Designing a minibinder against a Nocardioides NYN domain-containing protein

The target is an NYN domain-containing protein from Nocardioides, possibly just one domain of it: MQTPKPTSSPNSRLAALVDIENLLIQDDPLSSREAGTLLTIVRGHLGAVPTRTATGPSILRRHAAALSSFGGGLTLVESSPDAADIALIEAGRVLAEAGVTDLVVVSGDHAFVELAEVARVHVLAQPGKLSRRLRLAATSVTLLPDHRVAAAQALTERAGA

The starting design is a 92-residue minibinder: SSAAEEAEKRNLRNSLAILKKELKKGKKEVKDVKDKKEKKATEKDLKAFEKAVNAGLADGIPLEEVQAAYPEAIKMFGAAFGPLGKDSFNLQ

Predicted structure:
């Protein structure tokens, strides 16, 4: 168990906002294994950073196990392309008001640009999904590997074990 | 604050209301399950899910009780709908 940490450190406090639908909705549908691999990679980047997720019931139903393993605070929203983004942006504003200084946005969607008004925004996104507007507003950008590359790398690691 | 607590309570209850809509869909879907053993198990899981959702939507309960109910409702959703989801939904 880790040692209690002082809560009075004002220099930076991180939280993460994960746009599940941006990650898991692809032109070619993801298998359960591919979805799990992608979320595992994202969690590896985030570590123990307090995390909020949002998605609709169809994604939750399809990927319940992977989302449960990923963890974080899940907000369930209406089945609408914009509903999850709105919920996450609201969560980000509340977190910033509560003292979060840095938001890791796991999405390439330009909707998250407005969070740069309230926090330093660090983007974690897939290369083909990163909007120019979000890239320009971000304090930093980290690109996720292609899910096919990540799947191939996982098979190689298993074989070498 | 009191305003932040009311906003959180509202958000959780909105999510629970969405789960209640999914419960109605699940009750219809379970009628089409052909394997009798699977159907009975799913009906049992749907009853547990319904109980959890209704606990969170009860009138007049404090935020703490909604906060306790919501994770249970999500867990029960996964248990009830995981088997159903294997076969069916690409829809939002």
């Amino acid at each position: 168990m880790q040692t209690p940490k002082p809560t009075s450190s004002p220099n930076s406090r991180l939280a993460a906002l994960v746009d599940i639908e941006n990650l898991l909705i692809q032109d070619d549908p993801l298998s359960s294994r591919e979805a799990g691999t992608l979320l595992t990679i994202v969690r590896g980047h985030l570590g123990a950073v307090p995390t909020r997720t949002a998605t609709g019931p169809s994604i939750l139903r399809r990927h319940a196990a992977a989302l449960s393993s990923f963890g974080g605070g899940l907000t369930l929203v209406e089945s609408s392309p914009d509903a999850a983004d709105i919920a996450l942006i609201e969560a980000g504003r509340v977190l910033a008001e509560a003292g979060v200084t840095d938001l890791v946005v796991v999405s390439g969607d330009h909707a998250f640009v407005e969070l740069a008004e309230v926090a330093r925004v660090h983007v974690l996104a897939q290369p083909g999904k990163l909007s120019r507007r979000l890239r320009l507003a971000a304090t930093s950008v980290t690109l996720l590997p292609d899910h096919r590359v990540a799947a191939a790398q996982a098979l190689t690691e298993r074989a070498g074990a | 604050s009191s305003a932040a607590e009311e906003a959180e309570k509202r958000n959780l209850r909105n999510s629970l209301a969405i789960l209640k809509k999914e419960l109605k869909k699940g009750k219809k879907e379970v009628k089409d399950v052909k394997d009798k053993k699977e159907k009975k198990a799913t009906e049992k899981d749907l009853k547990a899910f319904e109980k959890a959702v209704n606990a969170g939507l009860a009138d007049g309960i404090p935020l703490e009780e909604v906060q306790a109910a919501y994770p249970e409702a999500i867990k029960m959703f996964g248990a009830a709908f995981g088997p159903l989801g294997k076969d069916s939904f690409n829809l939002q």

The target's site includes a strand bearing Leu74, Thr75 and Leu76, a loop with Val77 and Glu78, and a helical surface with Pro57, Leu60 and Arg61. The binder meets it with its first and third helices. All structures and binding effects here are computed, not measured. Each candidate is made from the best design so far, the incumbent, and compared with it.

We begin with Ile74→Val, Phe81→Met and Lys86→Glu, and the takeaway is that predicted binding improves. Binder Val74 settles against target Leu60, which isoleucine only grazed. Binder Met81 keeps phenylalanine's contact with target Arg61 and adds a backbone hydrogen bond to it, while position 86 has no steady contact either way. The pose shifts, and binder Glu22 loses its salt bridge to Arg61. The third helix may sit better, though no single mutation can take the credit. This candidate becomes the incumbent.

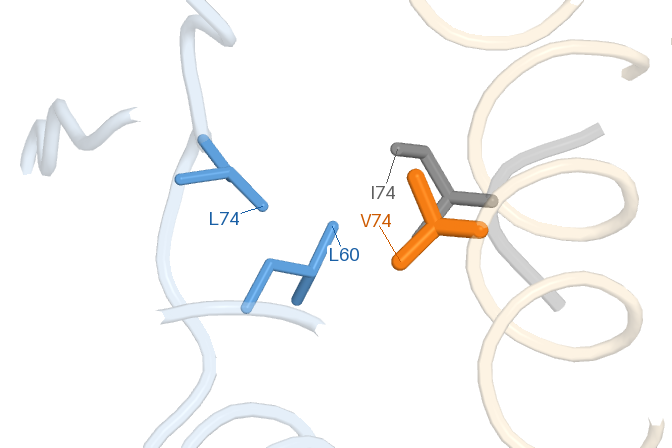
Binder Ile74→Val beside target Leu60 and Leu74, with the old side chain gray, the new one orange and target residues blue. Only one of the repeated predictions is pictured each time, with dashes for its possible hydrogen bonds; the text counts only contacts that most of the models share.

After Ser15→Gln, Ile18→Ala and Phe77→Trp, the predicted affinity is much lower. No reliable pose emerges, so we reason from the old contacts. Binder Ser15 bonded to the backbone of target Leu76, Ile18 covered target Pro57 and Leu76 through Glu78, and Phe77 lay against target Leu60 and Arg61. Alanine probably leaves a gap, and the larger replacements may crowd their neighbors.

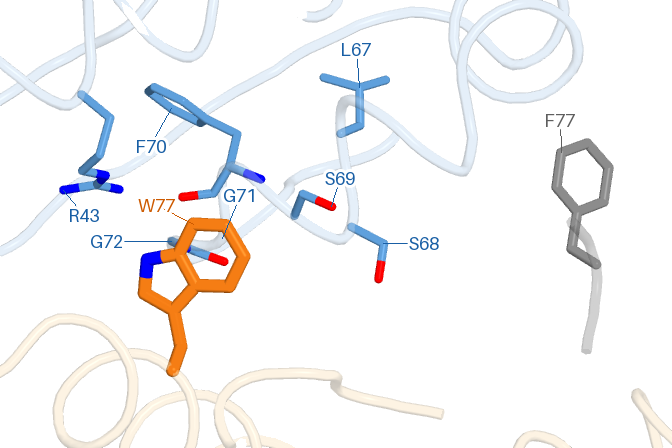
Binder Phe77→Trp, laid onto the incumbent's pose, with target Arg43 and Leu67 through Gly72.

With Ile18→Thr, Lys21→Glu and Gly85→Ser, the modelled association deteriorates sharply. Of isoleucine's partners, the smaller, more polar Thr18 keeps only target Leu76. Reversing the charge at binder position 21 removes the salt bridge to target Glu78. Binder Ser85 gains a hydrogen bond to target Arg61, apparently too little compensation.

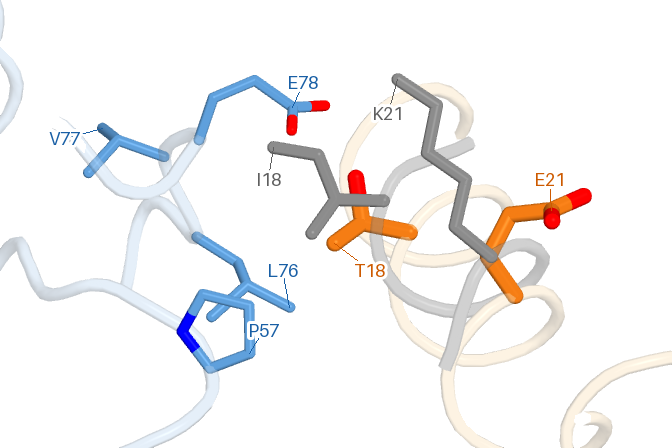
Binder Ile18→Thr and Lys21→Glu with target Pro57, Leu76, Val77 and Glu78.

For Ser15→Asn and Tyr70→Phe, the takeaway is better predicted binding. Serine bonded to the target backbone only at Leu76, whereas Asn15 bonds at both Leu74 and Leu76 and rests against Thr75 and Leu76. An amide can both donate and accept hydrogen bonds, which suits an exposed strand edge. Binder Phe70 gives up tyrosine's bond to the target Leu74 backbone but still packs against that residue. Binder Asn11 now bonds to that backbone, while Ile18 loses touch with target Glu78. Both mutations pass into the new incumbent.

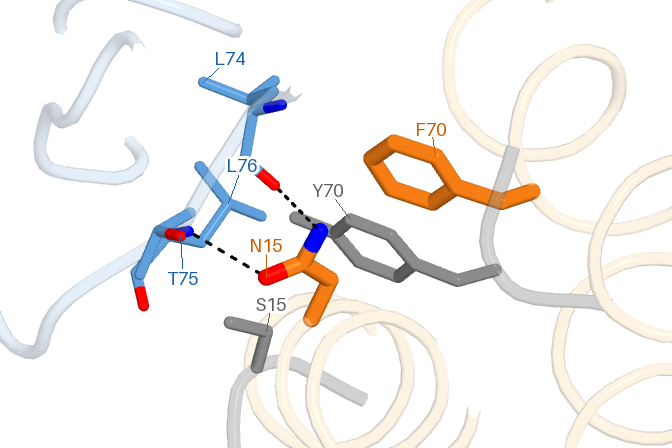
Binder Ser15→Asn and Tyr70→Phe with target Leu74, Thr75 and Leu76.

After Asn15→Ala and Val74→Leu, the computed affinity is far lower. Binder Ala15 still touches target Leu76, but a methyl group cannot replace the amide's hydrogen bonds. The longer leucine at binder position 74 keeps target Leu60 and trades Ala64 for Ser68. The salt bridge between binder Glu8 and target Arg52 also disappears.

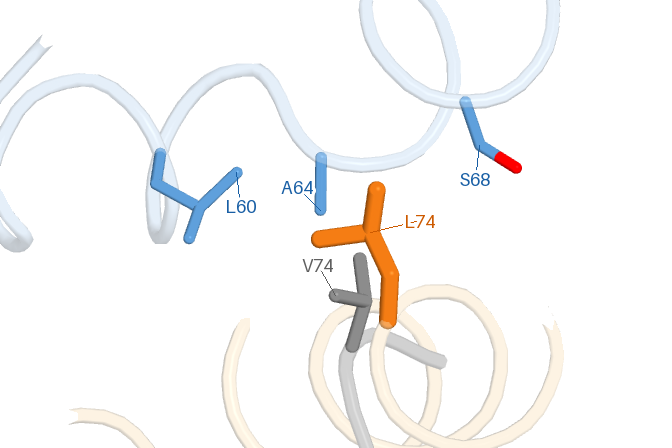
Binder Val74→Leu with target Leu60, Ala64 and Ser68.

With Leu19→Val, Glu22→Ala and Phe89→Met, the predicted association weakens greatly, and the binder cannot be placed with confidence. Its Leu19 touched target Leu76, its Glu22 touched Pro57, and its Phe89 lay against Ser58 and Arg62. Shortening two side chains and removing a ring may leave too little packing.

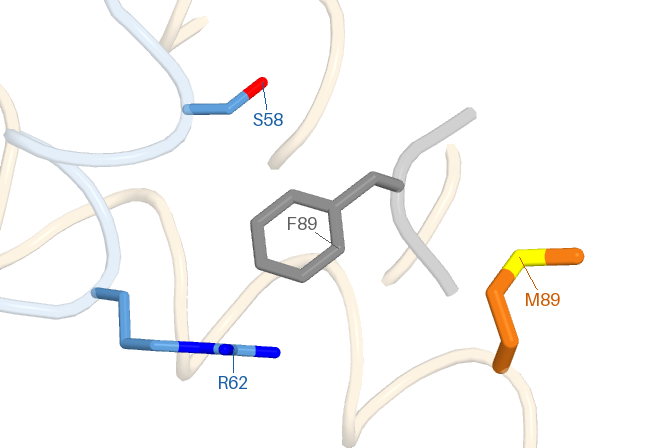
Binder Phe89→Met, laid onto the incumbent's pose, with target Ser58 and Arg62.

The takeaway for Asn15→Ser and Ile18→Met is that modelled binding deteriorates badly. Binder Ser15 retains only the bond to the target Leu76 backbone, and flexible Met18 exchanges target Pro57 for Glu78. Binder Asn11 loses its hydrogen bonds to target Leu74 and Thr75, and Glu8 its bridge to target Arg52, suggesting that this stretch of helix holds the strand as a unit.

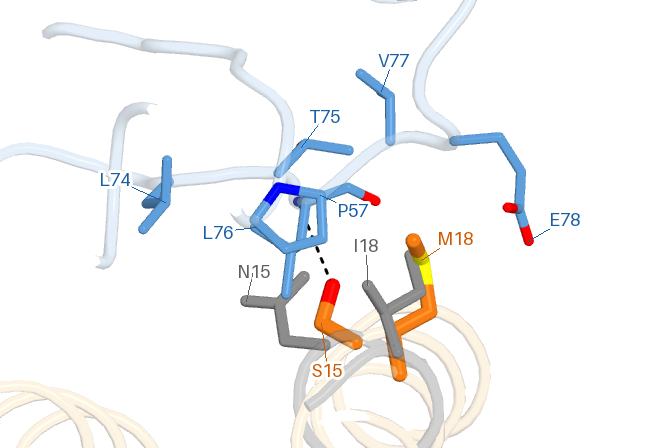
Binder Ile18→Met and Asn15→Ser with target Pro57 and Leu74 through Glu78.

After Asn15→Asp and Phe77→Ile, the expected affinity drops steeply, leaving no dependable pose. Aspartate has asparagine's shape, but its charged side chain cannot donate a hydrogen bond to the target strand. Isoleucine lacks the flat ring that covered target Leu60 and Arg61. Either change could be responsible.

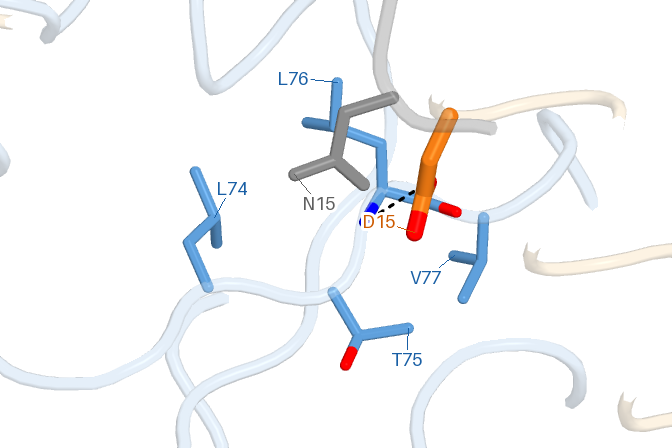
Binder Asn15→Asp with target Leu74 through Val77.

With Asn15→Glu and Leu19→Phe, the computed association is much poorer, and the binder's placement is uncertain. Glutamate brings extra length and a charge where the neutral amide met the target backbone. Phenylalanine may be too bulky where binder Leu19 met target Leu76.

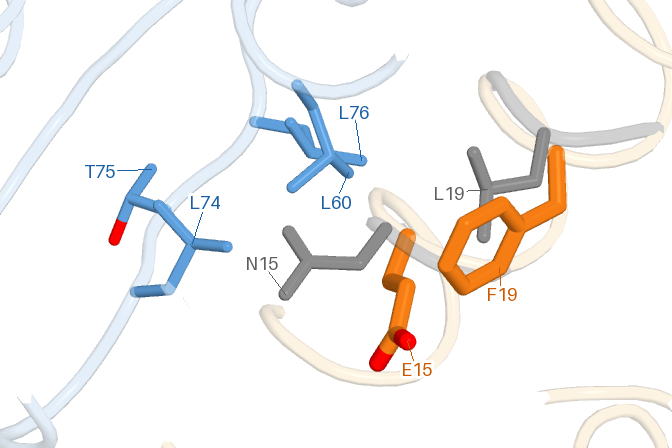
Binder Asn15→Glu and Leu19→Phe, laid onto the incumbent's pose, with target Leu60 and Leu74 through Leu76.

For Asn15→Ala, Glu43→Leu and Gln67→Met, the takeaway is far weaker predicted binding, with no trustworthy pose. Binder Glu43 and Gln67 had no steady target contact, so losing the amide's bonds to the strand is the likeliest cause, although indirect effects remain possible.

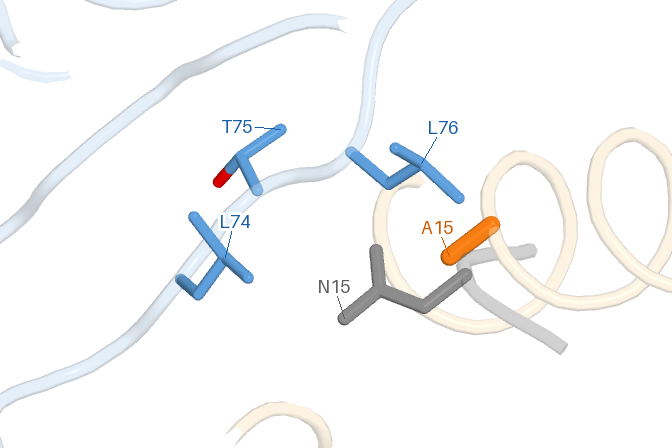
Binder Asn15→Ala with target Leu74, Thr75 and Leu76.

After Phe49→Leu and Leu91→Ala, the predicted affinity is higher. These binder positions, in the second and third helices, make no lasting contact with the target before or after, so the contacts do not explain the gain. This candidate takes over as the incumbent.

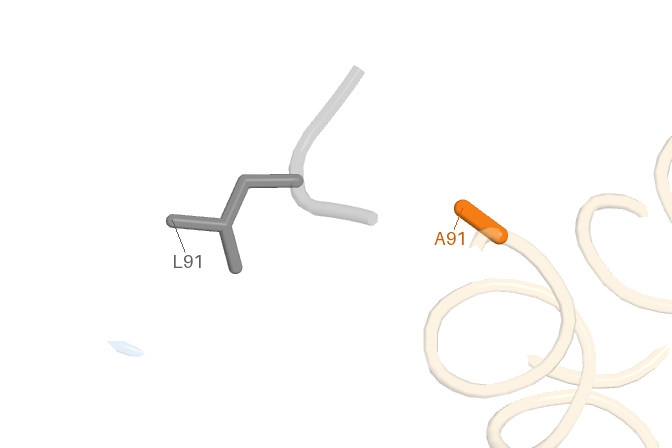
Binder Leu91→Ala, with the old binder laid onto the new pose and no target residue close enough to draw.

With Glu29→Trp and Phe77→Glu, the modelled association deteriorates severely, and no convincing pose remains. Tryptophan cannot reproduce binder Glu29's salt bridge to target Arg61. Glutamate at binder position 77 might attract that arginine, but is probably a poor substitute for a ring against nonpolar target Leu60.

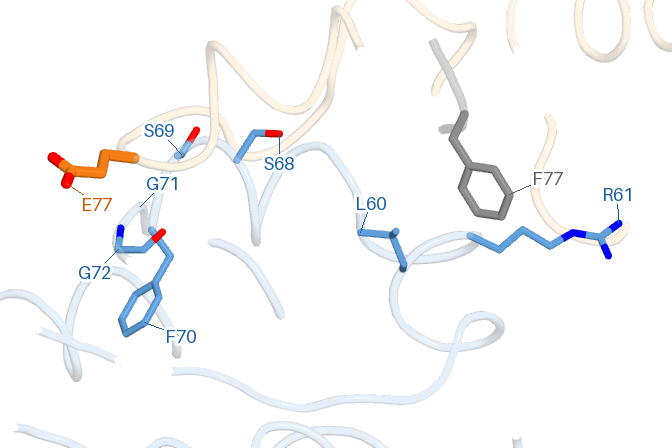
Binder Phe77→Glu, laid onto the incumbent's pose, with target Leu60, Arg61 and Ser68 through Gly72.

The takeaway for Asn11→Gln, Val74→Ser and Gly78→Met is a large loss of computed binding. Binder Gln11, one carbon longer, still touches target Thr75 but loses the hydrogen bonds to it and to the Leu74 backbone. Binder Asn15 also slips off Thr75. Binder Ser74 offers target Leu60 a more polar partner than valine did. New packing of binder Met78 on target Ala64, and of Phe77 on target Pro57, apparently cannot compensate.

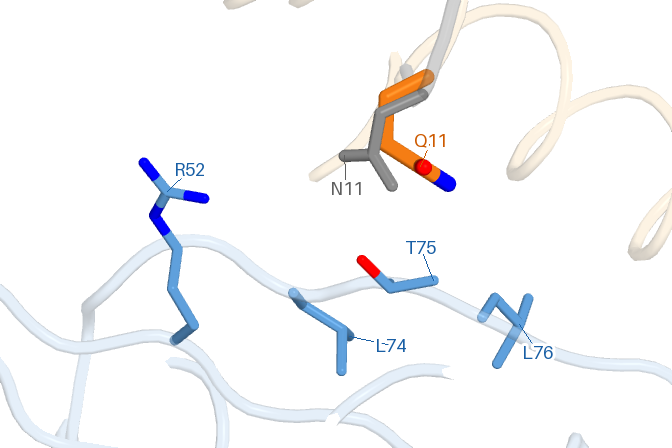
Binder Asn11→Gln with target Arg52 and Leu74 through Leu76.

After Glu22→Phe and Leu84→Glu, the predicted affinity is much lower. Binder Phe22 touches target Pro57 just as glutamate did, and position 84 loses only a glancing contact with target Arg61. These small differences leave so large a drop unexplained.

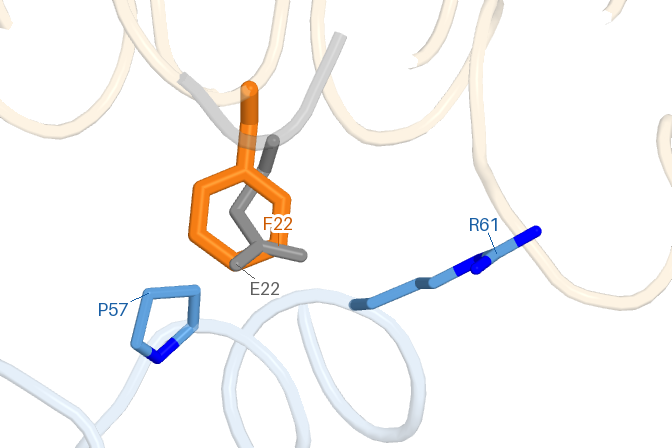
Binder Glu22→Phe with target Pro57 and Arg61.

With Glu22→Lys and Met81→Gln, the expected association is far weaker, and the pose is unresolved. Binder position 22, which touched target Pro57, now carries a positive charge that nearby target Arg61 may repel. Glutamine could keep binder Met81's backbone bond, but may pack less well along that arginine.

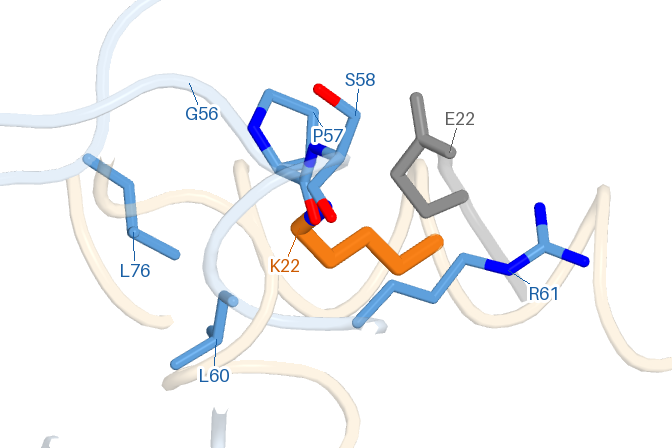
Binder Glu22→Lys, laid onto the incumbent's pose, with target Gly56 through Ser58, Leu60, Arg61 and Leu76.

For Asn15→Thr and Gly85→Glu, the takeaway is that predicted binding deteriorates greatly. Binder Glu85 forms salt bridges with target Arg61 and Arg62, where glycine scarcely made contact. But Thr15 holds only target Leu76. Binder Asn11 loses its bond to the target Leu74 backbone, Ile18 leaves target Pro57, and Lys21 parts from target Glu78. The new bridges seem not to offset a loosened first helix.

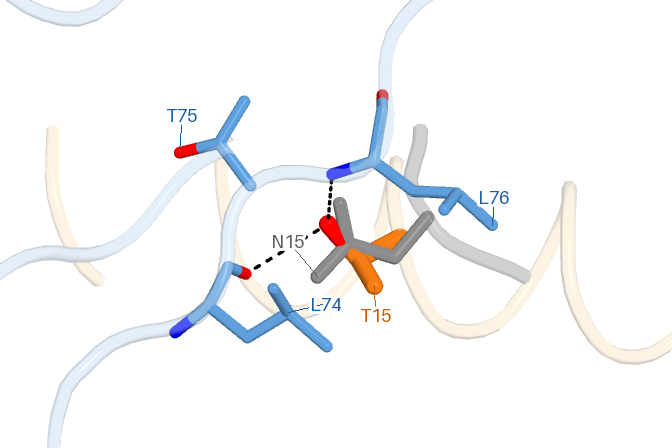
Binder Asn15→Thr with target Leu74, Thr75 and Leu76.

The best design overall carries Ser15→Asn, Phe49→Leu, Tyr70→Phe, Ile74→Val, Phe81→Met, Lys86→Glu and Leu91→Ala. It is predicted to bind far better than the start, with a confidently modelled interface: SSAAEEAEKRNLRNNLAILKKELKKGKKEVKDVKDKKEKKATEKDLKALEKAVNAGLADGIPLEEVQAAFPEAVKMFGAAMGPLGEDSFNAQ

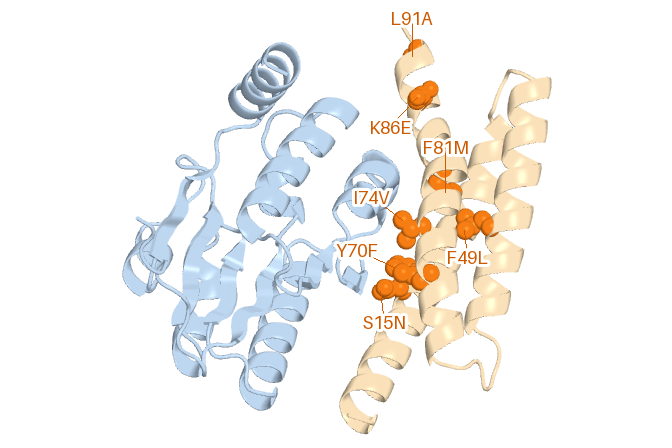
The final complex, with the target pale blue, the binder pale orange and side chains that differ from the start as orange spheres.

What does this target want? Because mutations came in groups, preferences at single positions are inferences. The predictions favor short, neutral amides along the target's Leu74 to Leu76 strand, supplied by binder Asn11, Asn14 and especially Asn15. They favor nonpolar packing alongside, with binder Ile18 over target Pro57, Leu76 and Val77, Leu19 against Leu76, and Phe70 against Leu74 and Leu76. On the target helix, Leu60 suits binder Val74 and Phe77, while Arg61 suits Phe77 and Met81. Complementary charges complete the interface: binder Glu8 pairs with target Arg52, Lys21 with Glu78, and Glu29 with Arg61, while binder Glu22 rests on Pro57.

The predictions argue against replacing binder Asn15, even with a near relative, shrinking Ile18, exchanging the Phe77 ring, or reversing the charges at 21 and 22. They also discourage gaining new contacts around binder position 85 at the expense of the hold on the target strand.